# Tuning a minibinder against a DNA polymerase V subunit

Target sequence: MRIVARQDGLQFYAIEETENLPLPYISTPVKAGFPSPAQDFMEEDIDLVAFLGMNKPSVYVVRVDGNSMQDEHVPDNSYLVVDRSLKPQPHDIVVAVLNGEFTVKTLVKSTAGWMLYPANAMYNPIIIREGDDFQVWGVVAQVIIDRKEMRKRH

Starting binder: METFYEFAEQAEELIDAFFERRGIDPDHFVFIANPAEAARSNELPVLVQYRQGDRIRFFLLRFRRDADGRWSIYGYRQLYSSSSLLR

Co-folded model of the target and the binder:
């Protein structure tokens, strides 16, 4: 995996046919056992790269720097599998550019147009107004979460 | 409205309980989920990768949201890494 850009607290990685993913063995075929109503597991090969949608040239991995996404809908230091070929839909998490700045937000549609919704209910949504320079760069298709980056259990 | 972060916190707890019930005490695990499916669906596949000693292993978990909006694990498939066979 090769970094192709750093901007606005985000690190963008192009996915290649290499083993340099942050999750070892994800590009390797694995076998699955299947639970059945009355039987033991069966084995079959699963292509995890294809299952996660990471085998497309439109897909990038985006890492979020720990202090830039305090009110976002993903844990700090998560890796985002972002697909630029997907059409954005309401309630998608997107990587977007608003007035020259990259941001990661939930996309919401209203009668007034698109809005970027914060994770924290105490903050107001950002309304995309006429004259704003707004573009969805890509749709977050998967989020990769390391347990150690989650808040402690109570 | 449940955020993906709030789902991820529930998921961590469910995965911990899943490991405990199976007698698995992993050094470390990572999990992967589709946020759009978490928001829109009552069923969600969650891939878990974990380390146990020198081995990397996977479960593909099936999450389901009930009528009260609570997630639970209703199925699973154990995946076996074949990387040691493909070196």
């Amino acid at each position: 995996m090769r970094i192709v850009a750093r901007q606005d607290g985000l690190q963008f990685y192009a996915i290649e046919e290499t083993e340099n993913l942050p999750l070892p063995y994800i590009s390797t075929p694995v076998k699955a056992g299947f639970p059945s109503p009355a039987q033991d597991f069966m084995e079959e090969d699963i292509d995890l790269v294809a299952f996660l949608g990471m085998n497309k040239p439109s897909v990038y991995v985006v890492r979020v720097d720990g202090n830039s996404m305090q009110d976002e809908h993903v844990p700090d230091n998560s890796y985002l599998v972002v697909d630029r070929s997907l059409k954005p839909q309401p309630h998608d998490i997107v990587v977007a550019v608003l007035n020259g700045e990259f941001t990661v937000k939930t996309l919401v549609k209203s009668t007034a147009g698109w809005m970027l919704y914060p994770a924290n209910a105490m903050y107001n949504p950002i309304i995309i107004r006429e004259g704003d320079d707004f573009q969805v760069w890509g749709v977050v298709a998967q989020v990769i979460i390391d347990r150690k980056e989650m808040r402690k259990r109570h | 409205m449940e955020t993906f972060y709030e789902f991820a916190e529930q998921a961590e707890e469910l995965i911990d309980a899943f490991f405990e019930r199976r007698g698995i005490d992993p050094d470390h695990f990572v999990f992967i989920a589709n946020p759009a499916e978490a928001a829109r669906s009552n069923e969600l596949p969650v891939l878990v990768q974990y380390r146990q000693g020198d081995r990397i292993r996977f479960f593909l978990l099936r999450f389901r949201r009930d009528a009260d909006g609570r997630w639970s694990i209703y199925g699973y498939r154990q995946l076996y890494s074949s990387s040691s066979l493909l070196r």

The target is the autoproteolytic subunit of translesion DNA polymerase V from Chitinophaga, or possibly one domain of it. In the starting model, binder strand 1 pairs with the target strand around Val143 and Ile145. Binder helix 1 covers target Ile93, Pro75 and Met150, while strand 4 runs beside target residues 29 to 33. All structures and outcomes here are computed, with no binding measured.

## Strand 4 and its surroundings

The first mutant combines A33I, Q78R and S82N. Binder Ala33, Gln78 and Ser82 hydrogen-bond to the target backbone at Val143, Gly33 and Pro29, respectively. By the score, the mutant is superior, and it becomes the working design. Ile33 keeps its backbone bond and Asn82 makes little contact. The pose shifts, putting Arg78 against target Glu43 and pairing Tyr80 with target Ile46. Moving strand 4 onto this acidic stretch may help, though no swap is isolated.

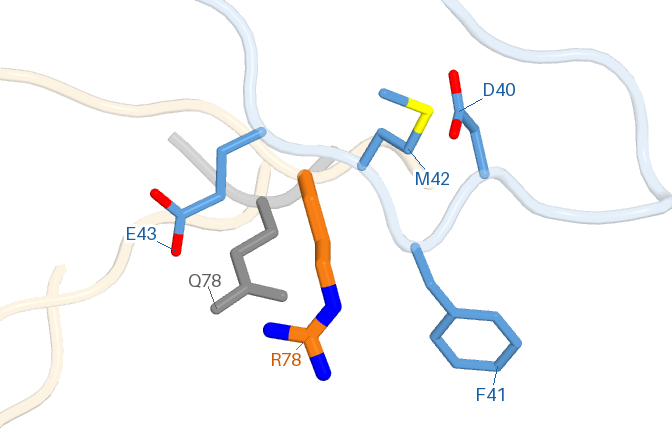
Q78R near target Phe41, Met42 and Glu43, with the old side chain gray, the new one orange and target residues blue. The close-ups each come from a single predicted structure, whose polar contacts are dashed; only those that persist from model to model count as bonds in the text.

Next come E12L, L47R and Y80R. Binder Glu12 forms a salt bridge with target Arg147, Leu47 touches target Ile46 and Phe51, and Tyr80 pairs with the backbone of target Glu44 and Ile46. The modelled interaction gets stronger, so all three swaps join the working design. Arg80 preserves the pairing and adds a salt bridge to target Glu43, a plausible source of the gain. Leu12 lies against target Arg147 and Met150, and Arg47 still reaches Phe51.

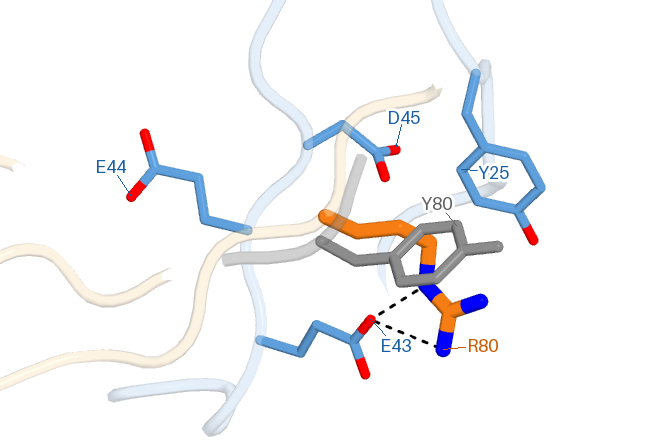
Y80R beside target Glu43, Glu44 and Asp45.

## Strand 1 and the flanking contacts

F29V, I32V and R47L alter binder Phe29, paired with target Arg147; Ile32, against target Leu52, Gln142 and Ile144; and Arg47, on target Phe51. The score is essentially level, and the working design stays. Val29 keeps the backbone bond, Val32 loses target Leu52, and Leu47 regains target Ile46. Small losses and gains may cancel.

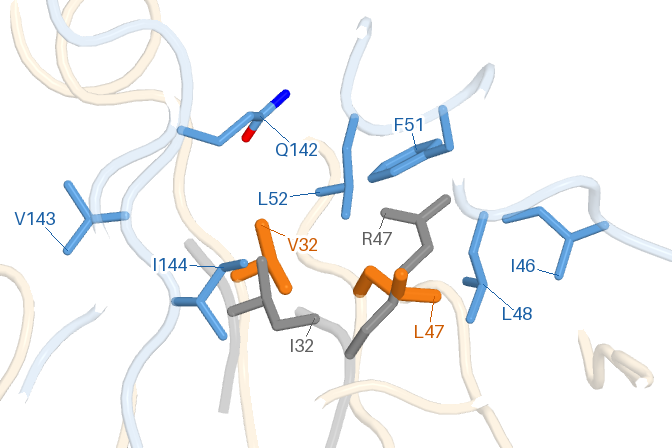
I32V and R47L among target Ile46, Phe51, Leu52 and Ile144.

With E9G, F29H and R77Q, the affected contacts are binder Glu9's salt bridge to target Arg153, Phe29's pairing with target Arg147, and Arg77's salt bridge to target Glu44. This mutant is far inferior by the score. His29 keeps the pairing, but both bridges vanish as the pose shifts. Their loss may contribute, as may glycine's tendency to loosen a helix.

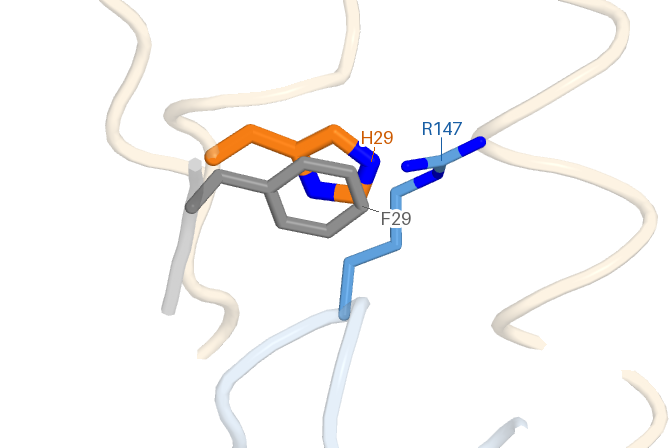
F29H next to target Arg147.

Another mutant carries H28E, F29V and S83L. Binder His28 hydrogen-bonds to target Asp146, Phe29 rests on target Arg147, and Ser83 touches target Leu48. The modelled interaction hardly changes, and the swaps are left behind. Glu28 loses the hydrogen bond and Leu83 only grazes the target, while Val29 again holds the pairing. The aromatic ring at binder position 29 appears dispensable.

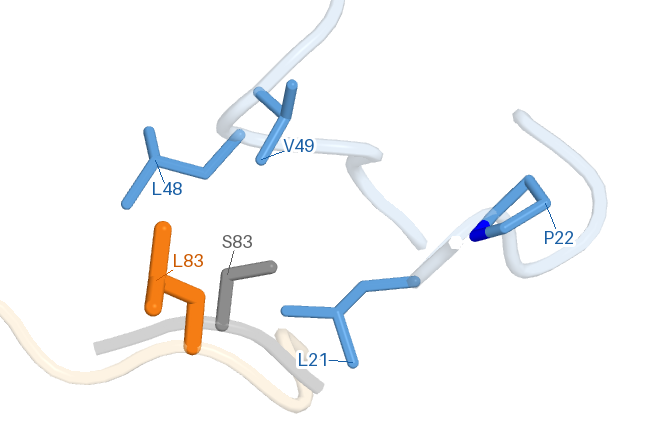
S83L near target Leu48 and Val49.

Now take V30F, I32V and N82D. Binder Val30 touches target Ile145 and Asp146, Ile32 lies by target Leu52 and Ile144, and Asn82 has no stable partner. The modelled interaction weakens. Phe30 reaches further, to target Tyr25 and Ile144, Val32 keeps its contacts, and Asp82 finds none. However, the pose shifts and binder Arg78 and Leu79 lose contacts with target Glu44. The larger ring may disturb strand 4's seating.

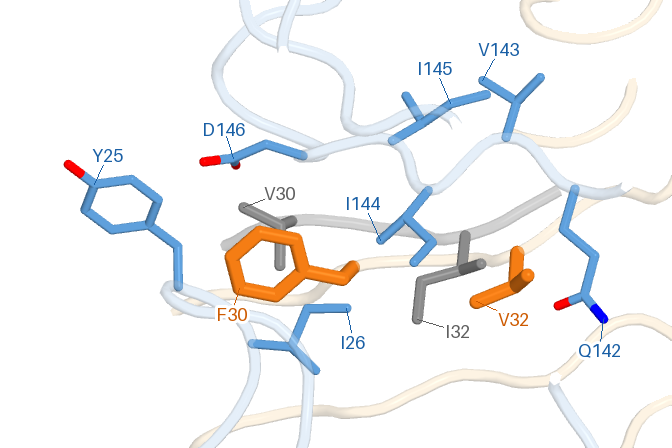
V30F and I32V beside target Tyr25, Gln142, Ile144 and Asp146.

## The paired strands and the following loop

I33V, L79S and R80F involve both paired strands. Binder Ile33 bonds to target Val143, Leu79 contacts target Glu44 and Ile46, and Arg80 supplies backbone pairing and the bridge to target Glu43. The result is inferior by the score. Val33 retains its bond, but neither Ser79 nor Phe80 holds the target in the shifted pose. Losing a hydrophobic contact and a positive charge together probably releases strand 4.

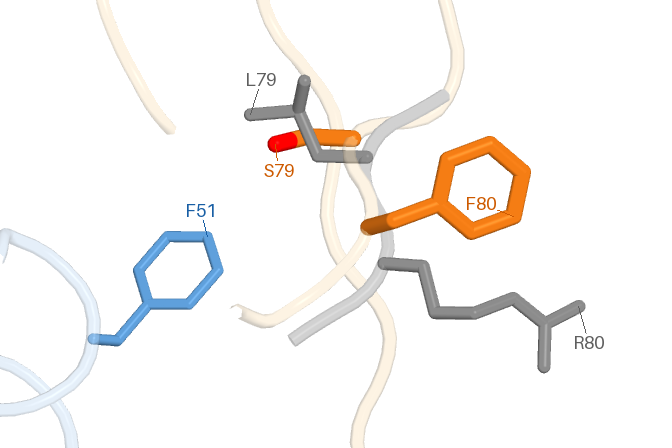
L79S and R80F with target Phe51, the old binder overlaid on the new pose.

In the mutant with I33T, N82F and L85M, the starting points are binder Ile33, bonded to target Val143; Asn82, with no regular contact; and Leu85, against target Leu48 and Ile144. The modelled interaction gets much weaker. Thr33 keeps its bond, and Phe82 engages target Val30, Asp45 and Ile46 in a changed pose. Met85 merely brushes target Val49, so the new contacts may come at the expense of a better hydrophobic fit.

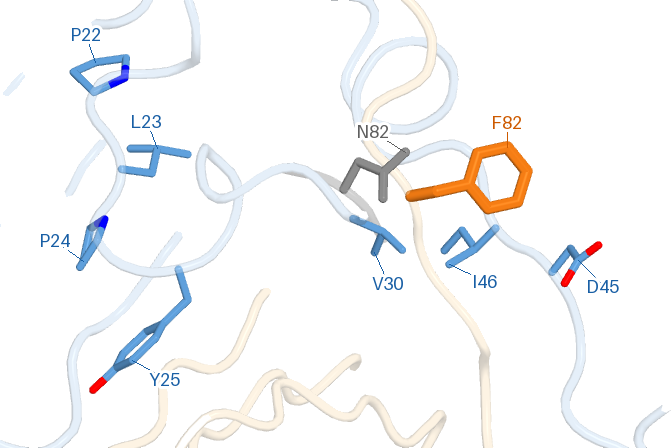
N82F near target Val30, Asp45 and Ile46.

D16S, R47L and N82A replace binder Asp16, which bridges to target Arg147; Arg47, on target Phe51; and the unengaged Asn82. By the score it is about a tie, leaving the working design in place. Ser16 and Ala82 have no lasting contacts, while Leu47 touches target Ile46 and Phe51. The pose shifts, and a new bridge from binder Arg22 to target Asp40 may offset the lost one.

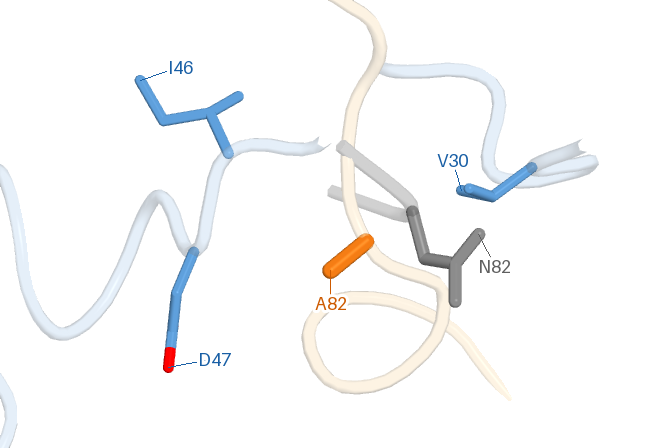
N82A near target Val30, Ile46 and Asp47, with the old binder superimposed on the new pose.

## The helices and nearby strands

Consider F4I, E9K and I33S. Binder Phe4 nestles among target Val74, Ile93, Val143 and Ile145, Glu9 bridges to target Arg153, and Ile33 pairs with target Val143. The score rates this mutant inferior. Ser33 still pairs, but Ile4 gives up target Val74 and Ile145 while picking up Pro75, and Lys9 loses touch. A less well filled pocket and a positive charge near target Arg153 are both plausible costs.

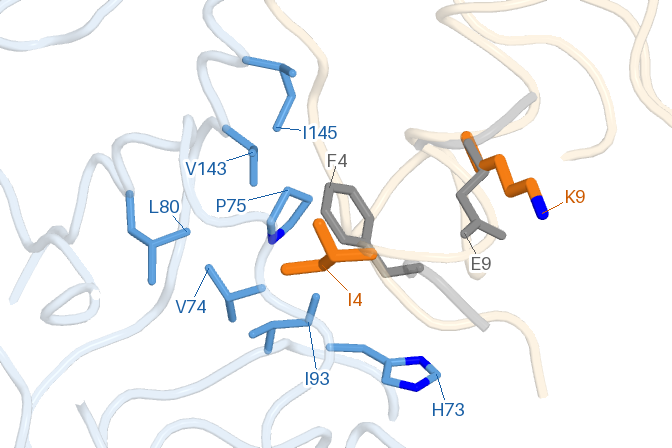
F4I and E9K with target Val74, Pro75, Ile93, Val143 and Ile145.

Then come D27N, R40Y and R80K. Binder Asp27 skims target Lys148, Arg40 bonds to target Pro90 and Asp92, and Arg80 grips target Glu43, Glu44 and Ile46. A much weaker modelled interaction follows, with a shifted pose. Asn27 stays peripheral. Tyr40 keeps the Pro90 hydrogen bond and meets target His91, but cannot form the Asp92 salt bridge. Lys80 loses the Glu43 bridge and the Ile46 pairing, suggesting that charge alone does not replace arginine.

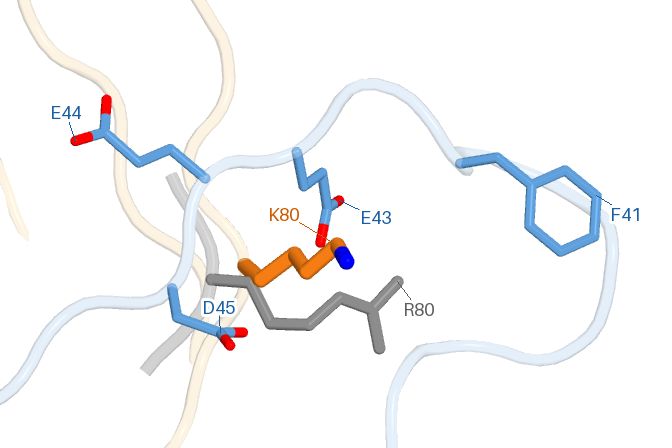
R80K near target Glu43, Glu44 and Asp45, with the old binder laid over the new pose.

I32G, P35K and R78E change binder Ile32, against target Leu52, Gln142 and Ile144; Pro35, against target Ile93, Val140, Gln142 and Val143; and Arg78, along target Glu43 and Glu44. By the score, this design is greatly inferior. The pose moves, Gly32 makes only faint contact, Lys35 retains just target Ile93, and Glu78 disengages. Lost hydrophobic packing and repulsion between acids probably add up.

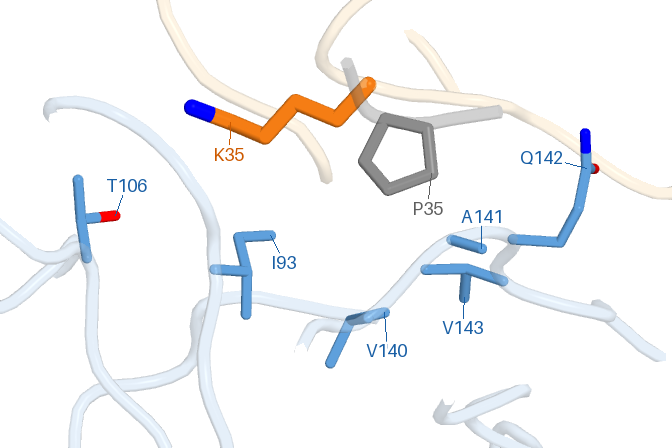
P35K beside target Ile93, Val140, Gln142 and Val143.

## The central pairing and its hydrophobic border

For D16W, I33L and R77N, the old contacts are salt bridges from binder Asp16 and Arg77 to target Arg147 and Glu44, plus Ile33's bond to target Val143. The modelled interaction holds roughly steady, and nothing is carried forward. Trp16 leans on target Met150 and Arg151, Leu33 adds target Ile145, and Asn77 hydrogen-bonds to Glu44. These replacements seem to compensate for the two bridges.

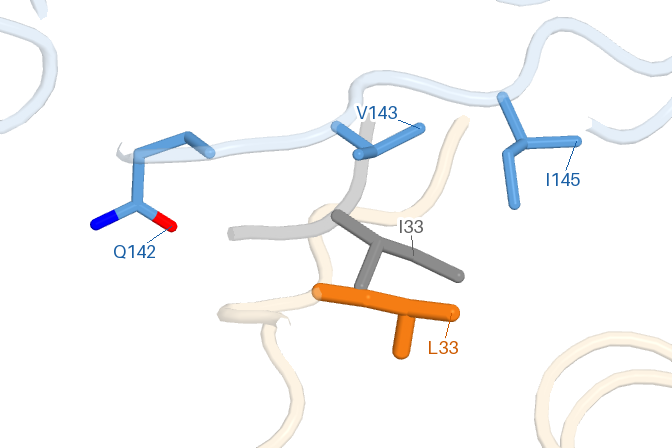
I33L alongside target Gln142, Val143 and Ile145.

The swaps F31H, I33F and R47S act on binder Phe31 and Ile33, paired with target Ile145 and Val143, and on Arg47, touching target Phe51. Here the modelled interaction weakens sharply. The pose shifts and both backbone bonds disappear. His31 instead meets target Gln142 and Ile144, Phe33 meets target Phe51 and Gln142, and Ser47 loses contact. Disrupted strand pairing is the likeliest explanation.

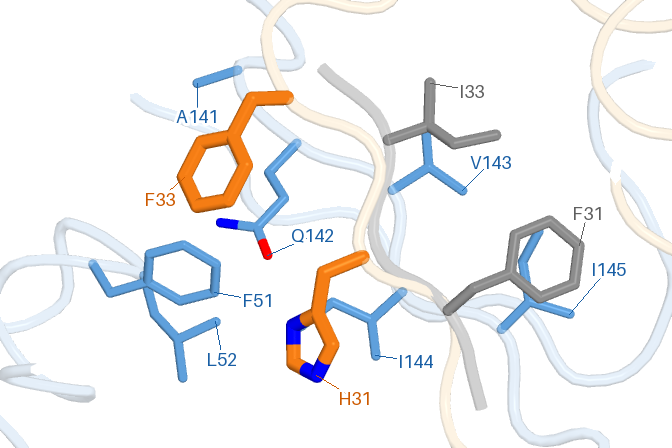
F31H and I33F near target Phe51, Gln142, Ile144 and Ile145.

With I32W, R80K and N82K, binder Ile32 starts against target Leu52, Gln142 and Ile144, Arg80 starts on the acidic stretch, and Asn82 is free. The mutant comes out inferior by the score. In the altered pose, Trp32 retains only target Ile144 and Lys80 detaches, although Lys82 reaches target Asp47. Tryptophan may be too bulky here, and lysine again fails to reproduce Arg80's contacts.

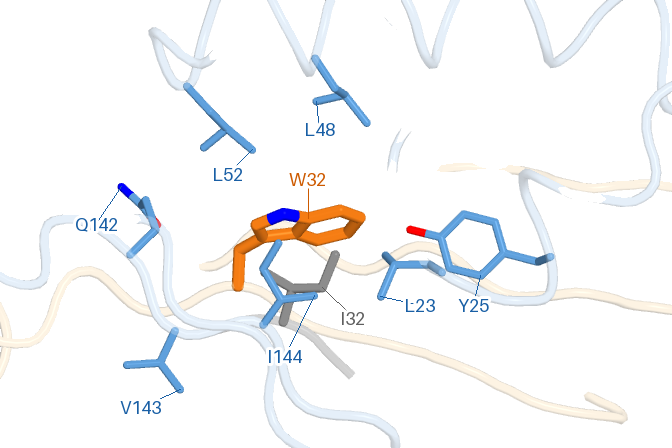
I32W among target Leu52, Gln142 and Ile144.

A8K, L79A and L85F replace binder Ala8, lightly touching target Pro75, Ile145 and Met150; Leu79, on target Glu44 and Ile46; and Leu85, on target Leu48 and Ile144. The modelled interaction is weaker. Lys8 presses against target Pro75 and Ile145, Ala79 keeps only Ile46, and Phe85 adds target Leu52. The pose shifts and binder Phe4 and Tyr5 leave target Val74, so lysine may crowd helix 1.

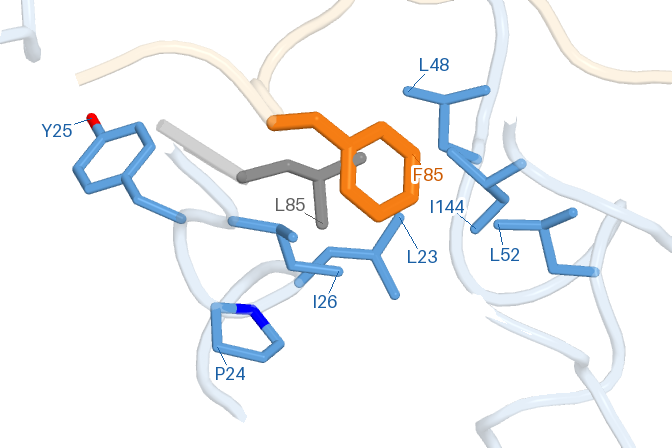
L85F near target Leu48, Leu52 and Ile144.

## What this target wants

The best design overall is the second mutant, carrying E12L, A33I, L47R, Q78R, Y80R and S82N. It is superior to the start by the score, and its interface is predicted with confidence.

Final binder: METFYEFAEQALELIDAFFERRGIDPDHFVFIINPAEAARSNELPVRVQYRQGDRIRFFLLRFRRDADGRWSIYGYRRLRSNSSLLR

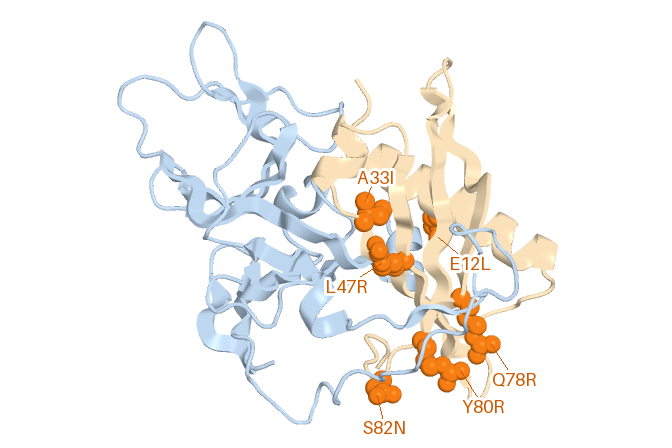
The final complex, with the target pale blue, the binder pale orange and side chains that differ from the start as orange spheres.

Since the swaps came in threes, individual preferences remain inferences. The predictions favor two paired strands. Binder positions 29, 31 and 33 bond to the backbone of target Arg147, Ile145 and Val143, best supported by phenylalanine at 31 and medium aliphatic side chains at 32 and 33. Binder Arg78, Leu79 and Arg80 follow target Glu43 to Ile46, offering positive charge to the acids and a hydrophobic side chain to Ile46.

Around these strands, the models favor binder Phe4 and Pro35 against target Ile93 and Val143, and Leu85 against target Leu48 and Ile144. Binder Glu9 and Arg40 complement target Arg153 and Asp92. Binder positions 16, 28, 29 and 47 tolerate some substitution.

The predictions argue against glycine or tryptophan at binder position 32, polar or aromatic residues at 33, an acid at 78, a small residue at 79, and replacing Arg80, even with lysine. They also discourage added bulk that gains local contacts while unseating either strand.